The starting design is a 63-residue minibinder that lies along an exposed strand of its target, an acyl-CoA thioester hydrolase from Aquamicrobium.

Target sequence: MEKRSATFHAPPEAHDPAGSWPKPGGMVFCHRLRVRFSEVDAQKVVFFGNYFTYFDVALTEFSRAHGIRSLLPQDHEFHVVHASTDYVRPIRHDEEIDVAIQPERVGTSSITFRTVISGSSRQDVRARGLIVWVLTDQSSGRGAPLPQPIRQALPASHPAPEQSSEGAGREVRT

Starting design: MTEFEIAKKIAKIAKKKNATLYINSDDTWTFYPTDEDGNEIEEGEFKLPKKDGEEFIKEEEEK

Folding the sequences together gives this model.
Amino acid sequence: MEKRSATFHAPPEAHDPAGSWPKPGGMVFCHRLRVRFSEVDAQKVVFFGNYFTYFDVALTEFSRAHGIRSLLPQDHEFHVVHASTDYVRPIRHDEEIDVAIQPERVGTSSITFRTVISGSSRQDVRARGLIVWVLTDQSSGRGAPLPQPIRQALPASHPAPEQSSEGAGREVRT
Amino acid sequence: MTEFEIAKKIAKIAKKKNATLYINSDDTWTFYPTDEDGNEIEEGEFKLPKKDGEEFIKEEEEK
């Protein structure tokens, strides 16, 4: 029931004009892992919640590679205050996936990471997400400023302080 | 130089070359050149073992 000239089968977000991944001149950390049987659900694909475990694993490896813990003041820890993802294509048992993260924004006490999971090539995108860390003084429970060495290791790849709506020409739904 | 300082200089070189720096968990870096629209230019991909980082920095700084 078709007859058509051109058929576009790839999602339009493969090209993101408002925020291309990754930004030139930035750093992206990439951790490769193999999907284990226990991570898939009854439909033989990775359970949607385990994508956040993959993000956490990549962030843990990032912290290890950069010695982040040794750069923190005593009794300070990062806490996740936001985690979101868009699911592009399913991931199956025994695939090798690349879990890539890039600091998008570095605030006073926070770091916003953009994340992308890809399969057999960088064009084989499986998920795109955001994770926000806040450095917290465990003794007070309050947010704390990022130490300078961490700030120097994490140049912001996106300078805008707040989310821009200008490219959308957005109508307000109310 | 510390590992952190080497990585920072490598990142500056990548920025100067208009390339994204991938820091891979297999102890390599990958330089991915991009066009003005942010699309990766695969033919310009260049992979560098971390152990070669200081030598690469010297070569780039000497130009």
């Amino acid at each position: 029931m078709e007859k058509r000239s051109a058929t576009f089968h790839a999602p339009p977000e493969a090209h993101d004009p408002a925020g291309s991944w990754p930004k030139p001149g930035g750093m992206v950390f990439c951790h490769r892992l193999r999907v284990r049987f226990s991570e898939v659900d009854a439909q033989k694909v990775v359970f949607f919640g385990n994508y956040f475990t993959y993000f956490d694993v990549a962030l843990t490896e990032f912290s290890r590679a950069h010695g982040i813990r040794s750069l923190l003041p005593q009794d300070h820890e990062f806490h996740v205050v936001h985690a979101s993802t868009d699911y592009v294509r399913p991931i199956r048992h025994d695939e090798e996936i690349d879990v890539a993260i890039q600091p998008e924004r570095v605030g006073t006490s926070s770091i916003t990471f953009r994340t992308v999971i890809s399969g057999s090539s960088r064009q084989d995108v499986r998920a795109r997400g955001l994770i926000v860390w806040v450095l917290t003084d465990q003794s007070s429970g309050r947010g704390a400023p990022l130490p300078q060495p961490i700030r120097q290791a994490l140049p912001a790849s996106h300078p805008a302080p707040e989310q821009s709506s200008e490219g959308a020409g957005r109508e307000v739904r109310t | 130089m510390t590992e952190f300082e080497i990585a920072k200089k490598i990142a500056k070189i990548a920025k100067k070359k208009n390339a994204t720096l991938y820091i891979n968990s297999d102890d390599t870096w990958t330089f991915y050149p991009t066009d003005e629209d942010g699309n990766e230019i695969e033919e310009g991909e260049f992979k560098l073992p971390k152990k070669d980082g200081e030598e690469f920095i010297k070569e780039e700084e000497e130009k």

The binder's first strand and the following loop, from Ala19 to Ser25, form backbone hydrogen bonds with target Gly25, Gly26, Val28 and Cys30. Its first helix sets Phe4 against target Gln152 and Ala153, and Ala11 against target Met27.

All structures and changes in binding described here are computed predictions, and none has been checked by experiment. Each step mutates the parent sequence, meaning the best design so far. Mutations are always in the binder.

Problem: Tyr22 rests on target Val28 and Arg122, and Gly38 grazes target Pro22. What follows from Tyr22 to Asp with Gly38 to Arg?

Solution: Computed binding goes down, and the parent stays. No reliable bound arrangement emerges. A short carboxylate may be a poor substitute for a ring that covers a valine, though either mutation could be responsible.

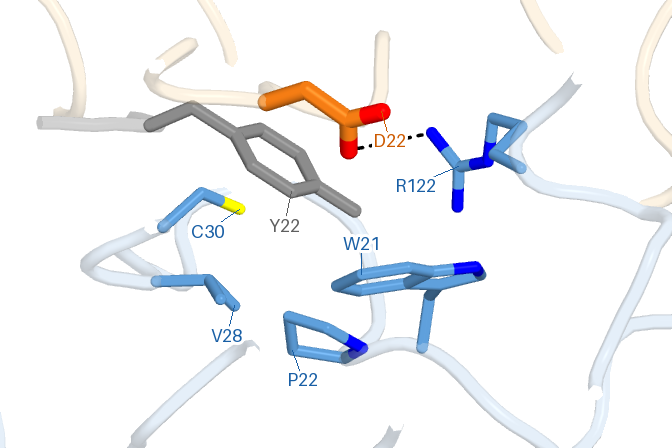
Tyr22 to Asp, with the old side chain gray, the new one orange, and target residues including Val28 and Arg122 blue. Here and below, any dashes link polar atoms that lie close in one sampled model; the discussion ignores those that don't recur across predictions.

Problem: Leu21 pairs with the target backbone and contacts target Met27, Asn24 brushes target Cys30, and Glu3 has no lasting contact. What about Glu3 to Pro, Leu21 to Gln and Asn24 to Asp?

Solution: Computed binding drops. The binder cannot be placed with confidence, so lost hydrophobic packing on target Met27 is only one possible cause.

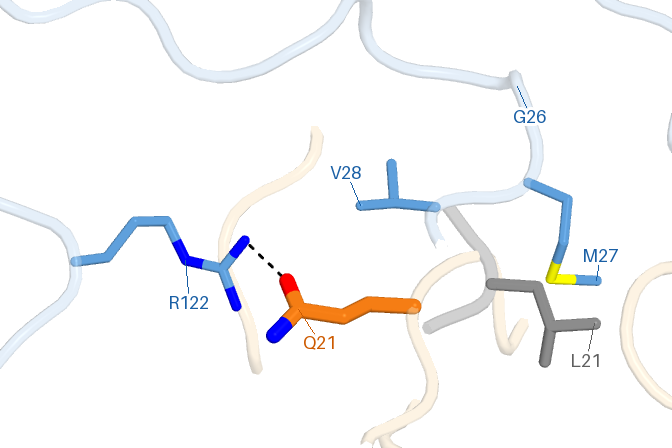
Leu21 to Gln beside target Gly26, Met27 and Val28.

Problem: In the first helix, Phe4 meets target Gln152 and Ala153, and Ala11 meets target Met27. How do Phe4 to Leu and Ala11 to Asn fare?

Solution: Computed binding goes up sharply, and both mutations enter the parent sequence. Leu4 sits on target Ala153, while Asn11 keeps the Met27 contact and hydrogen-bonds to the backbone of target Gly25. The amide may anchor the helix and leucine may fit more easily than a ring, but their contributions cannot be separated.

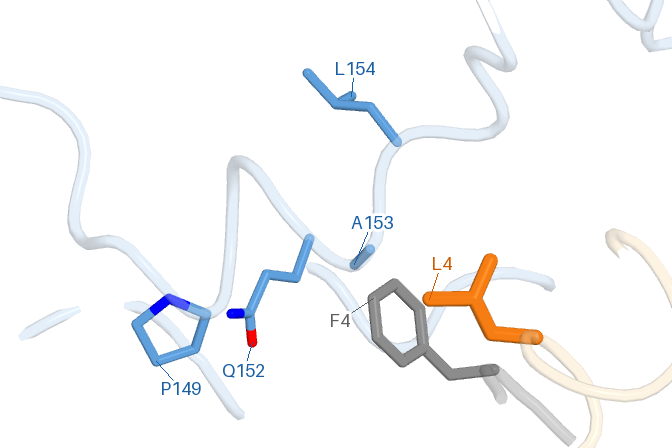
Phe4 to Leu near target Pro149, Gln152 and Ala153.

Problem: Ile23 lies against target Met27 and Phe29 and pairs with target Val28 and Cys30. Asn24 skims that cysteine, and Glu36 has no steady partner. What comes of Ile23 to Val, Asn24 to Ala and Glu36 to Lys?

Solution: Computed binding falls steeply, with no dependable model of the complex. Trimming adjacent strand residues might loosen the pairing, although the charge reversal could also matter.

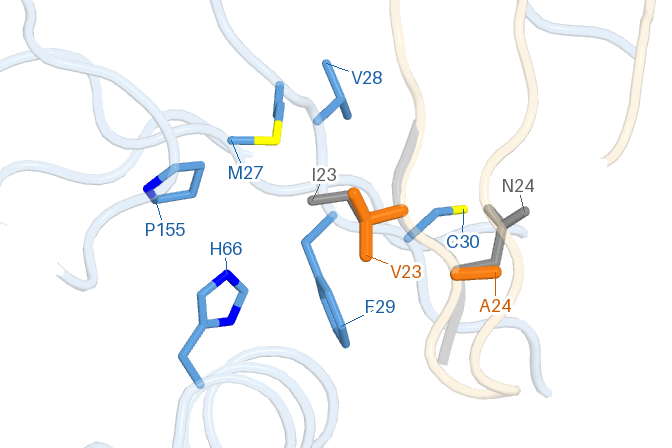
Ile23 to Val and Asn24 to Ala along target Met27 to Cys30.

Problem: What if Ile23 to Val and Asn24 to Ala come instead with Pro49 to Leu, at a third-strand site without stable target contact?

Solution: Computed binding goes down. Val23 keeps its backbone bonds but loses the packing on target Met27 and Phe29, Ala24 still skims target Cys30, and Leu49 stays out of contact. Looser packing may contribute, but it cannot be blamed on valine alone.

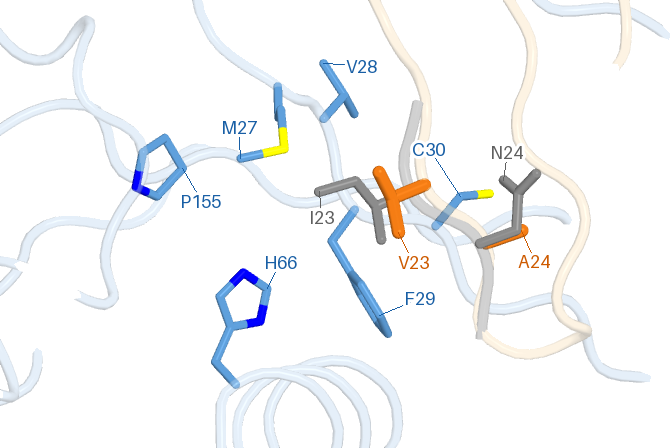
Ile23 to Val and Asn24 to Ala with target Met27, Phe29 and Cys30.

Problem: Glu3 just reaches target Ala65, and Phe56, in the second helix, makes no regular contact. What do Glu3 to Asp and Phe56 to Tyr do?

Solution: Computed binding is about the same, so the parent is retained. Neither new residue engages the target, which fits conservative changes at sites contributing little.

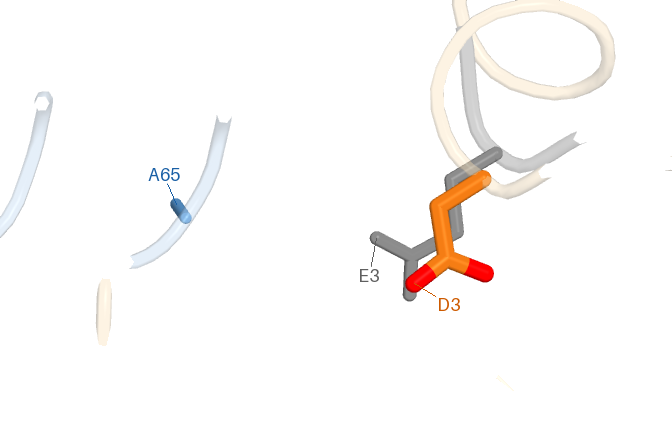
Glu3 to Asp near target Ala65.

Problem: Leu4 contacts target Ala153, Ala7 grazes target Met27, and Asn11 engages target Gly25 and Met27. What happens with Leu4 to Phe, Ala7 to Gly and Asn11 to Trp?

Solution: There is a large fall in computed binding. Trp11 lies on target Met27 and Pro155, and Leu21 gains a backbone bond to target Gly26, but the Gly25 bond is gone and positions 4 and 7 lose touch. Added bulk apparently cannot make up for this, and glycine may also destabilize the helix.

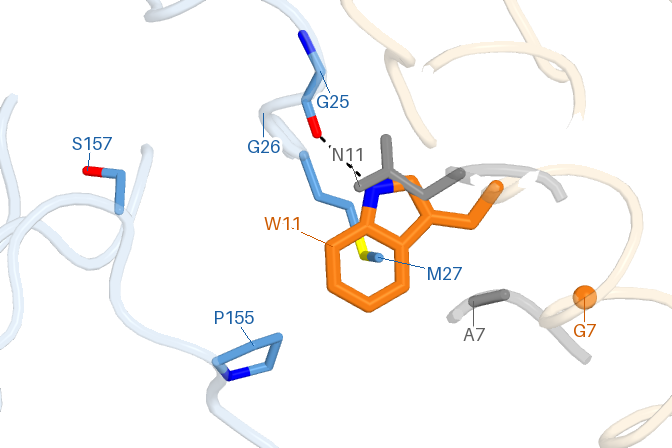
Asn11 to Trp and Ala7 to Gly near target Gly25, Met27 and Pro155.

Problem: With Leu4 on target Ala153 and Asn11 bonded to target Gly25, what is the effect of Leu4 to Pro and Asn11 to Arg?

Solution: Computed binding goes far down. Pro4 makes no lasting contact, and Arg11 only brushes target Met27 and Pro155. Lys15 also comes off target Gly25, and Leu21 off target Met27, suggesting that the helix and neighboring strand no longer settle as closely.

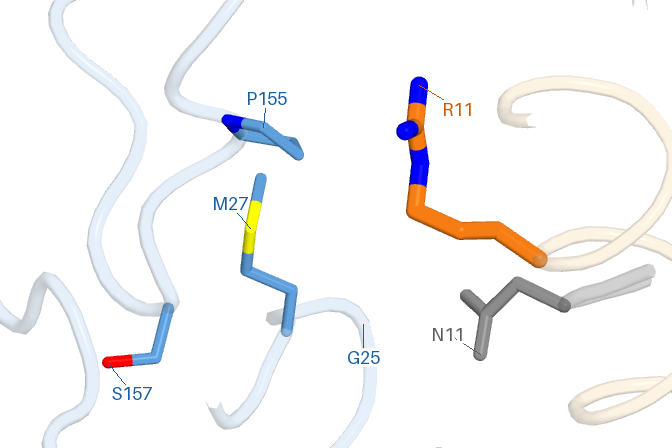
Asn11 to Arg beside target Gly25, Met27 and Pro155.

Problem: Starting from those same contacts with target Ala153 and Gly25, how do Leu4 to Met and Asn11 to Met compare?

Solution: Again computed binding drops heavily. Met11 touches target Met27, but Leu21 no longer does, and Met4 finds no steady partner. Methionine suits helices, so the likelier cause is the loss of leucine's fit, asparagine's hydrogen bond, or both.

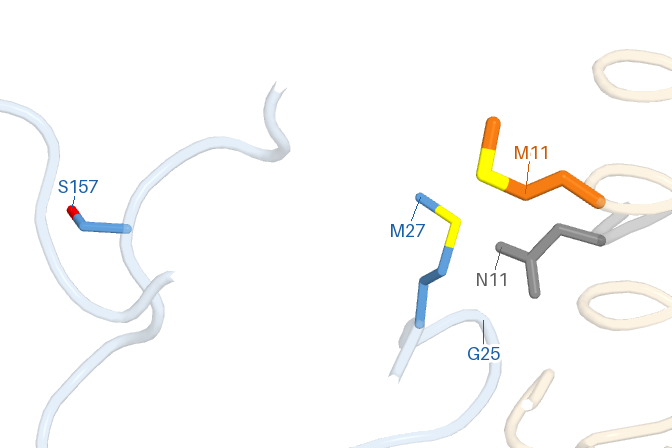
Asn11 to Met with target Gly25, Met27 and Ser157.

Problem: Leu21 touches target Met27 and pairs with target Val28, while loop residue Glu42 hydrogen-bonds to target Ser121 and leans on target Gln123. What results from Leu21 to Tyr and Glu42 to Gln?

Solution: Computed binding goes down markedly. Tyr21 stays paired and covers target Gly26 and Met27, while Gln42 only skims target Arg122 and Gln123. Target Gly25 gains a backbone bond with Ala19 but loses its bond with Asn11. The larger ring may displace that asparagine, though the weakened loop contacts could matter too.

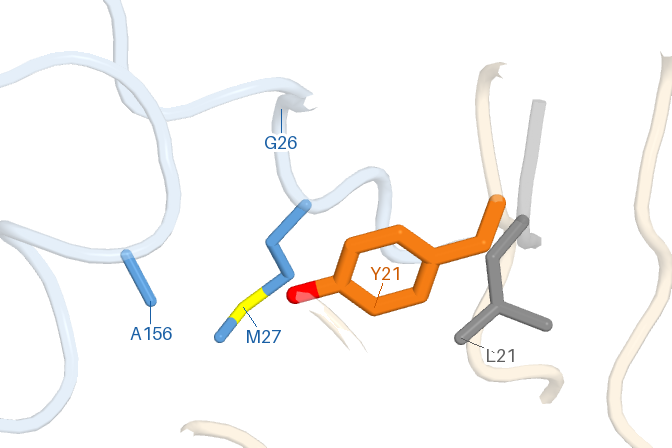
Leu21 to Tyr beside target Gly26, Met27 and Ala156.

Problem: Ile23 nestles against target Met27 and Phe29, whereas Leu48 has no consistent contact. What about Ile23 to Val with Leu48 to Ile?

Solution: Computed binding holds roughly level, and neither mutation is kept. Val23 preserves both the packing and the backbone bonds, and Ile48 remains uninvolved. A smaller branched side chain seems adequate here, which casts suspicion on valine's companion mutations in the earlier losses.

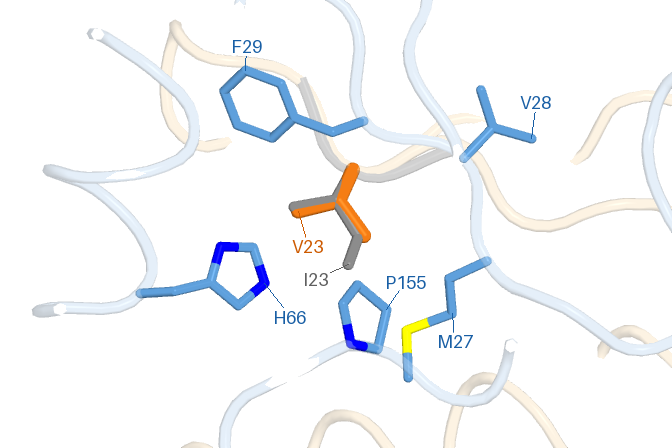
Ile23 to Val against target Met27 and Phe29.

Problem: Asn24 grazes target Cys30, Ser25 hydrogen-bonds to target Cys30 and His31, and Glu42 contacts target Ser121 and Gln123. How does the design respond to Asn24 to Asp, Ser25 to Pro and Glu42 to Asp?

Solution: Computed binding falls a long way. Pro25 lies against target Cys30, His31 and Arg32 without serine's hydrogen bonds. Asp24 still grazes target Cys30, Asp42 bonds to target Gln123, and Ala7 settles on target Met27. Proline has neither a backbone NH nor a hydroxyl, so it plausibly frays the strand pairing, though the other mutations may share the blame.

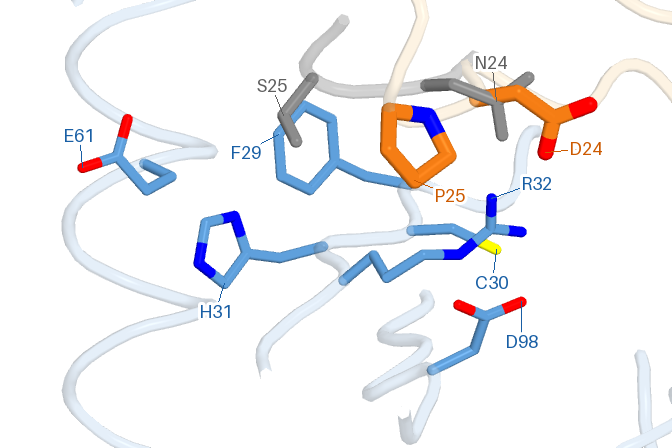
Ser25 to Pro and Asn24 to Asp near target Cys30, His31 and Arg32.

Problem: Ile23 meets target Met27 and Phe29, Glu42 meets target Ser121 and Gln123, and Phe56 has no steady partner. What follows from Ile23 to Val, Glu42 to Pro and Phe56 to Tyr?

Solution: Little changes in computed binding, and the parent stands. Val23 keeps isoleucine's contacts, Tyr56 adds none, and Pro42 rests on target Gln123. The hydrogen bond to target Ser121 therefore looks dispensable.

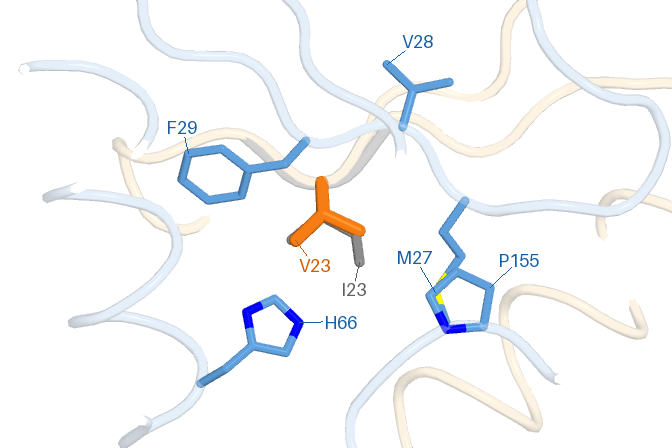
Ile23 to Val with target Met27, Val28 and Phe29.

Problem: Lys8, in the first helix, lightly touches target Met27 and Gln152. With Ile23 and Phe56 placed as before, what do Lys8 to Ser, Ile23 to Val and Phe56 to Tyr do?

Solution: Computed binding goes up, and all three join the parent sequence. Ser8 contacts target Ala153, and Val23, still paired, meets target Phe29 and His66. Glu3 also reaches that histidine, and Leu4 gains target Leu71 and Ile150. Tyr56 stays uninvolved, and Glu42 eases off target Gln123. Since the other two mutations brought no gain in the previous step, the small serine may be letting the helix sit closer, but it is never tested alone.

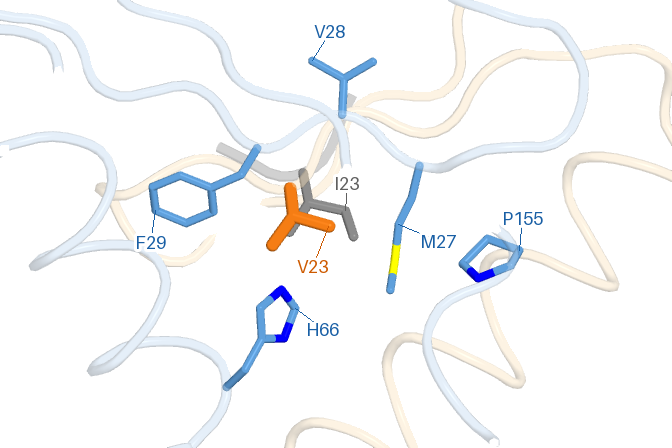
Ile23 to Val near target Met27, Phe29 and His66.

Problem: Asn24 now brushes target Phe29 and Cys30, and Glu42 brushes target Arg122 and Gln123. What comes of Asn24 to Ala and Glu42 to Pro?

Solution: Computed binding goes down sharply. Ala24 keeps the faint contacts, Pro42 has none, and Val23 leaves target His66. Pro42 is tolerated in an earlier combination, so Asn24 may be helping to position the strand.

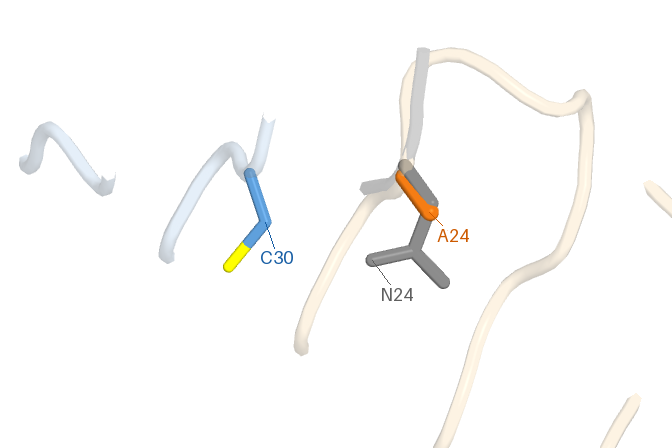
Asn24 to Ala beside target Cys30.

Problem: Ile6, in the first helix, has no stable target contact. What if Ile6 to Thr accompanies Asn24 to Ala, at the edge of target Phe29 and Cys30?

Solution: Computed binding declines. The contacts are essentially unchanged and do not explain why. An effect on the binder's own fold is possible from either mutation.

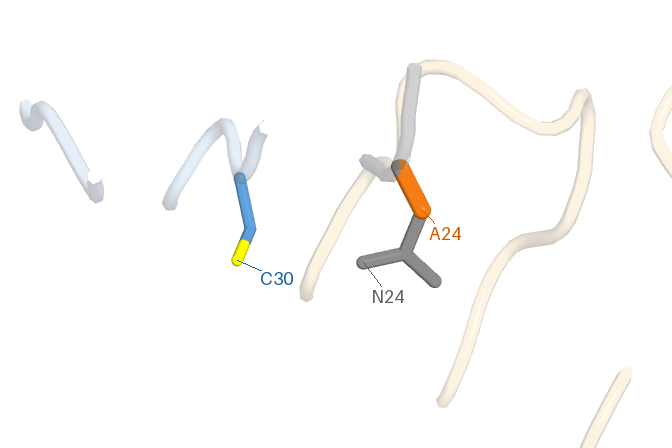
Asn24 to Ala, shown with target Cys30.

Problem: Glu3 leans on target His66, and Glu42 skims target Arg122 and Gln123. How do Glu3 to Lys and Glu42 to Ser fare?

Solution: Computed binding barely moves, leaving the parent in place. Lys3 still leans on the histidine, and Ser42 makes no regular contact. The packing at position 3 probably depends on the side chain's carbon stem more than its charge.

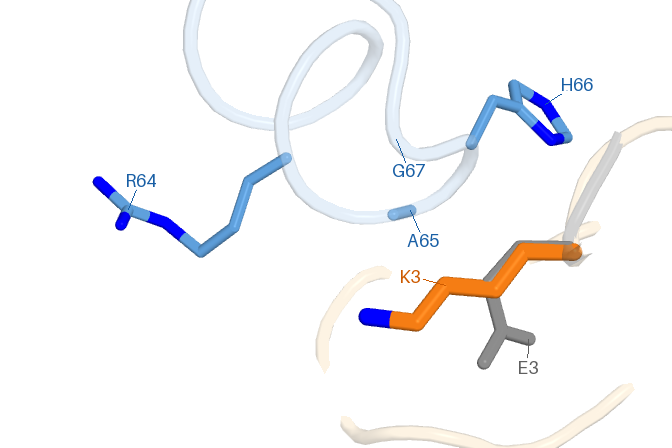
Glu3 to Lys near target Ala65 and His66.

Problem: Asn24 lightly touches target Phe29 and Cys30, and loop residue Gly44 has no lasting partner. What happens with Asn24 to Ala and Gly44 to Lys?

Solution: Computed binding goes down by a wide margin. Ser8 gains a hydrogen bond to the backbone of target Ala153 and Glu42 a salt bridge with target Arg122, yet Val23 loses target His66. Ala24 keeps its light contacts and Lys44 makes none. Removing Asn24 may again disturb the strand, although replacing a flexible glycine could also strain the loop.

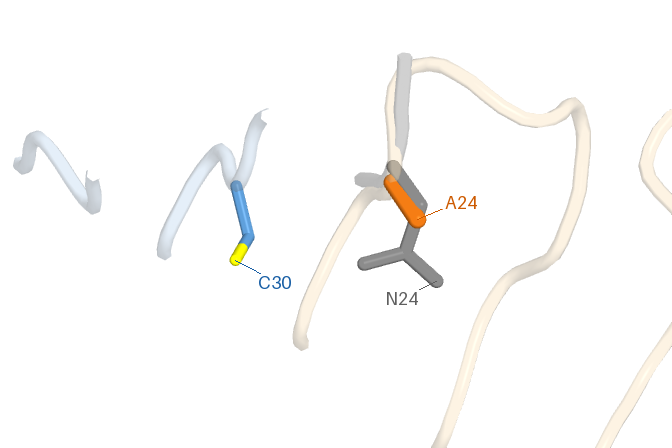
Asn24 to Ala next to target Cys30.

The best design overall carries Phe4 to Leu, Lys8 to Ser, Ala11 to Asn, Ile23 to Val and Phe56 to Tyr. Its computed binding is far above that of the start, and its interface is predicted with confidence.

Final design: MTELEIASKINKIAKKKNATLYVNSDDTWTFYPTDEDGNEIEEGEFKLPKKDGEEYIKEEEEK

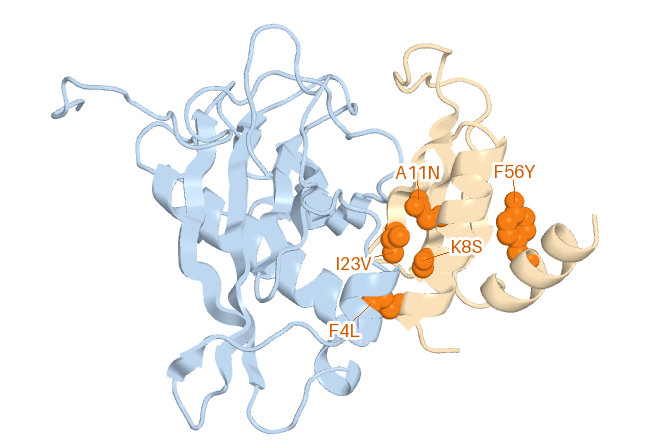
The final complex, with the target pale blue, the binder pale orange, and side chains that differ from the start as orange spheres.

Against this target, the predictions favor a strand whose backbone pairs with target Val28 and Cys30 through binder positions 21, 23 and 25. They prefer leucine at 21 against target Met27, valine or isoleucine at 23 against target Phe29, and serine at 25 to hydrogen-bond with target His31. Tyr22 covers target Val28 and joins Tyr32 and Glu40 around target Arg122, though those two are never varied. Asn24 appears worth keeping despite its slight contacts, since every step that replaces it lowers computed binding, always alongside other mutations.

On the first helix, the favored combination is leucine at 4 for the patch of target Leu71, Ile150 and Ala153, a small serine at 8, and asparagine at 11 to reach the backbone of target Gly25. Binder positions 3, 42 and 56 accept some variation. The predictions disfavor designs with long or bulky side chains at 11, glutamine or tyrosine at 21, aspartate at 22, proline at 25, or proline or glycine introduced into the first helix.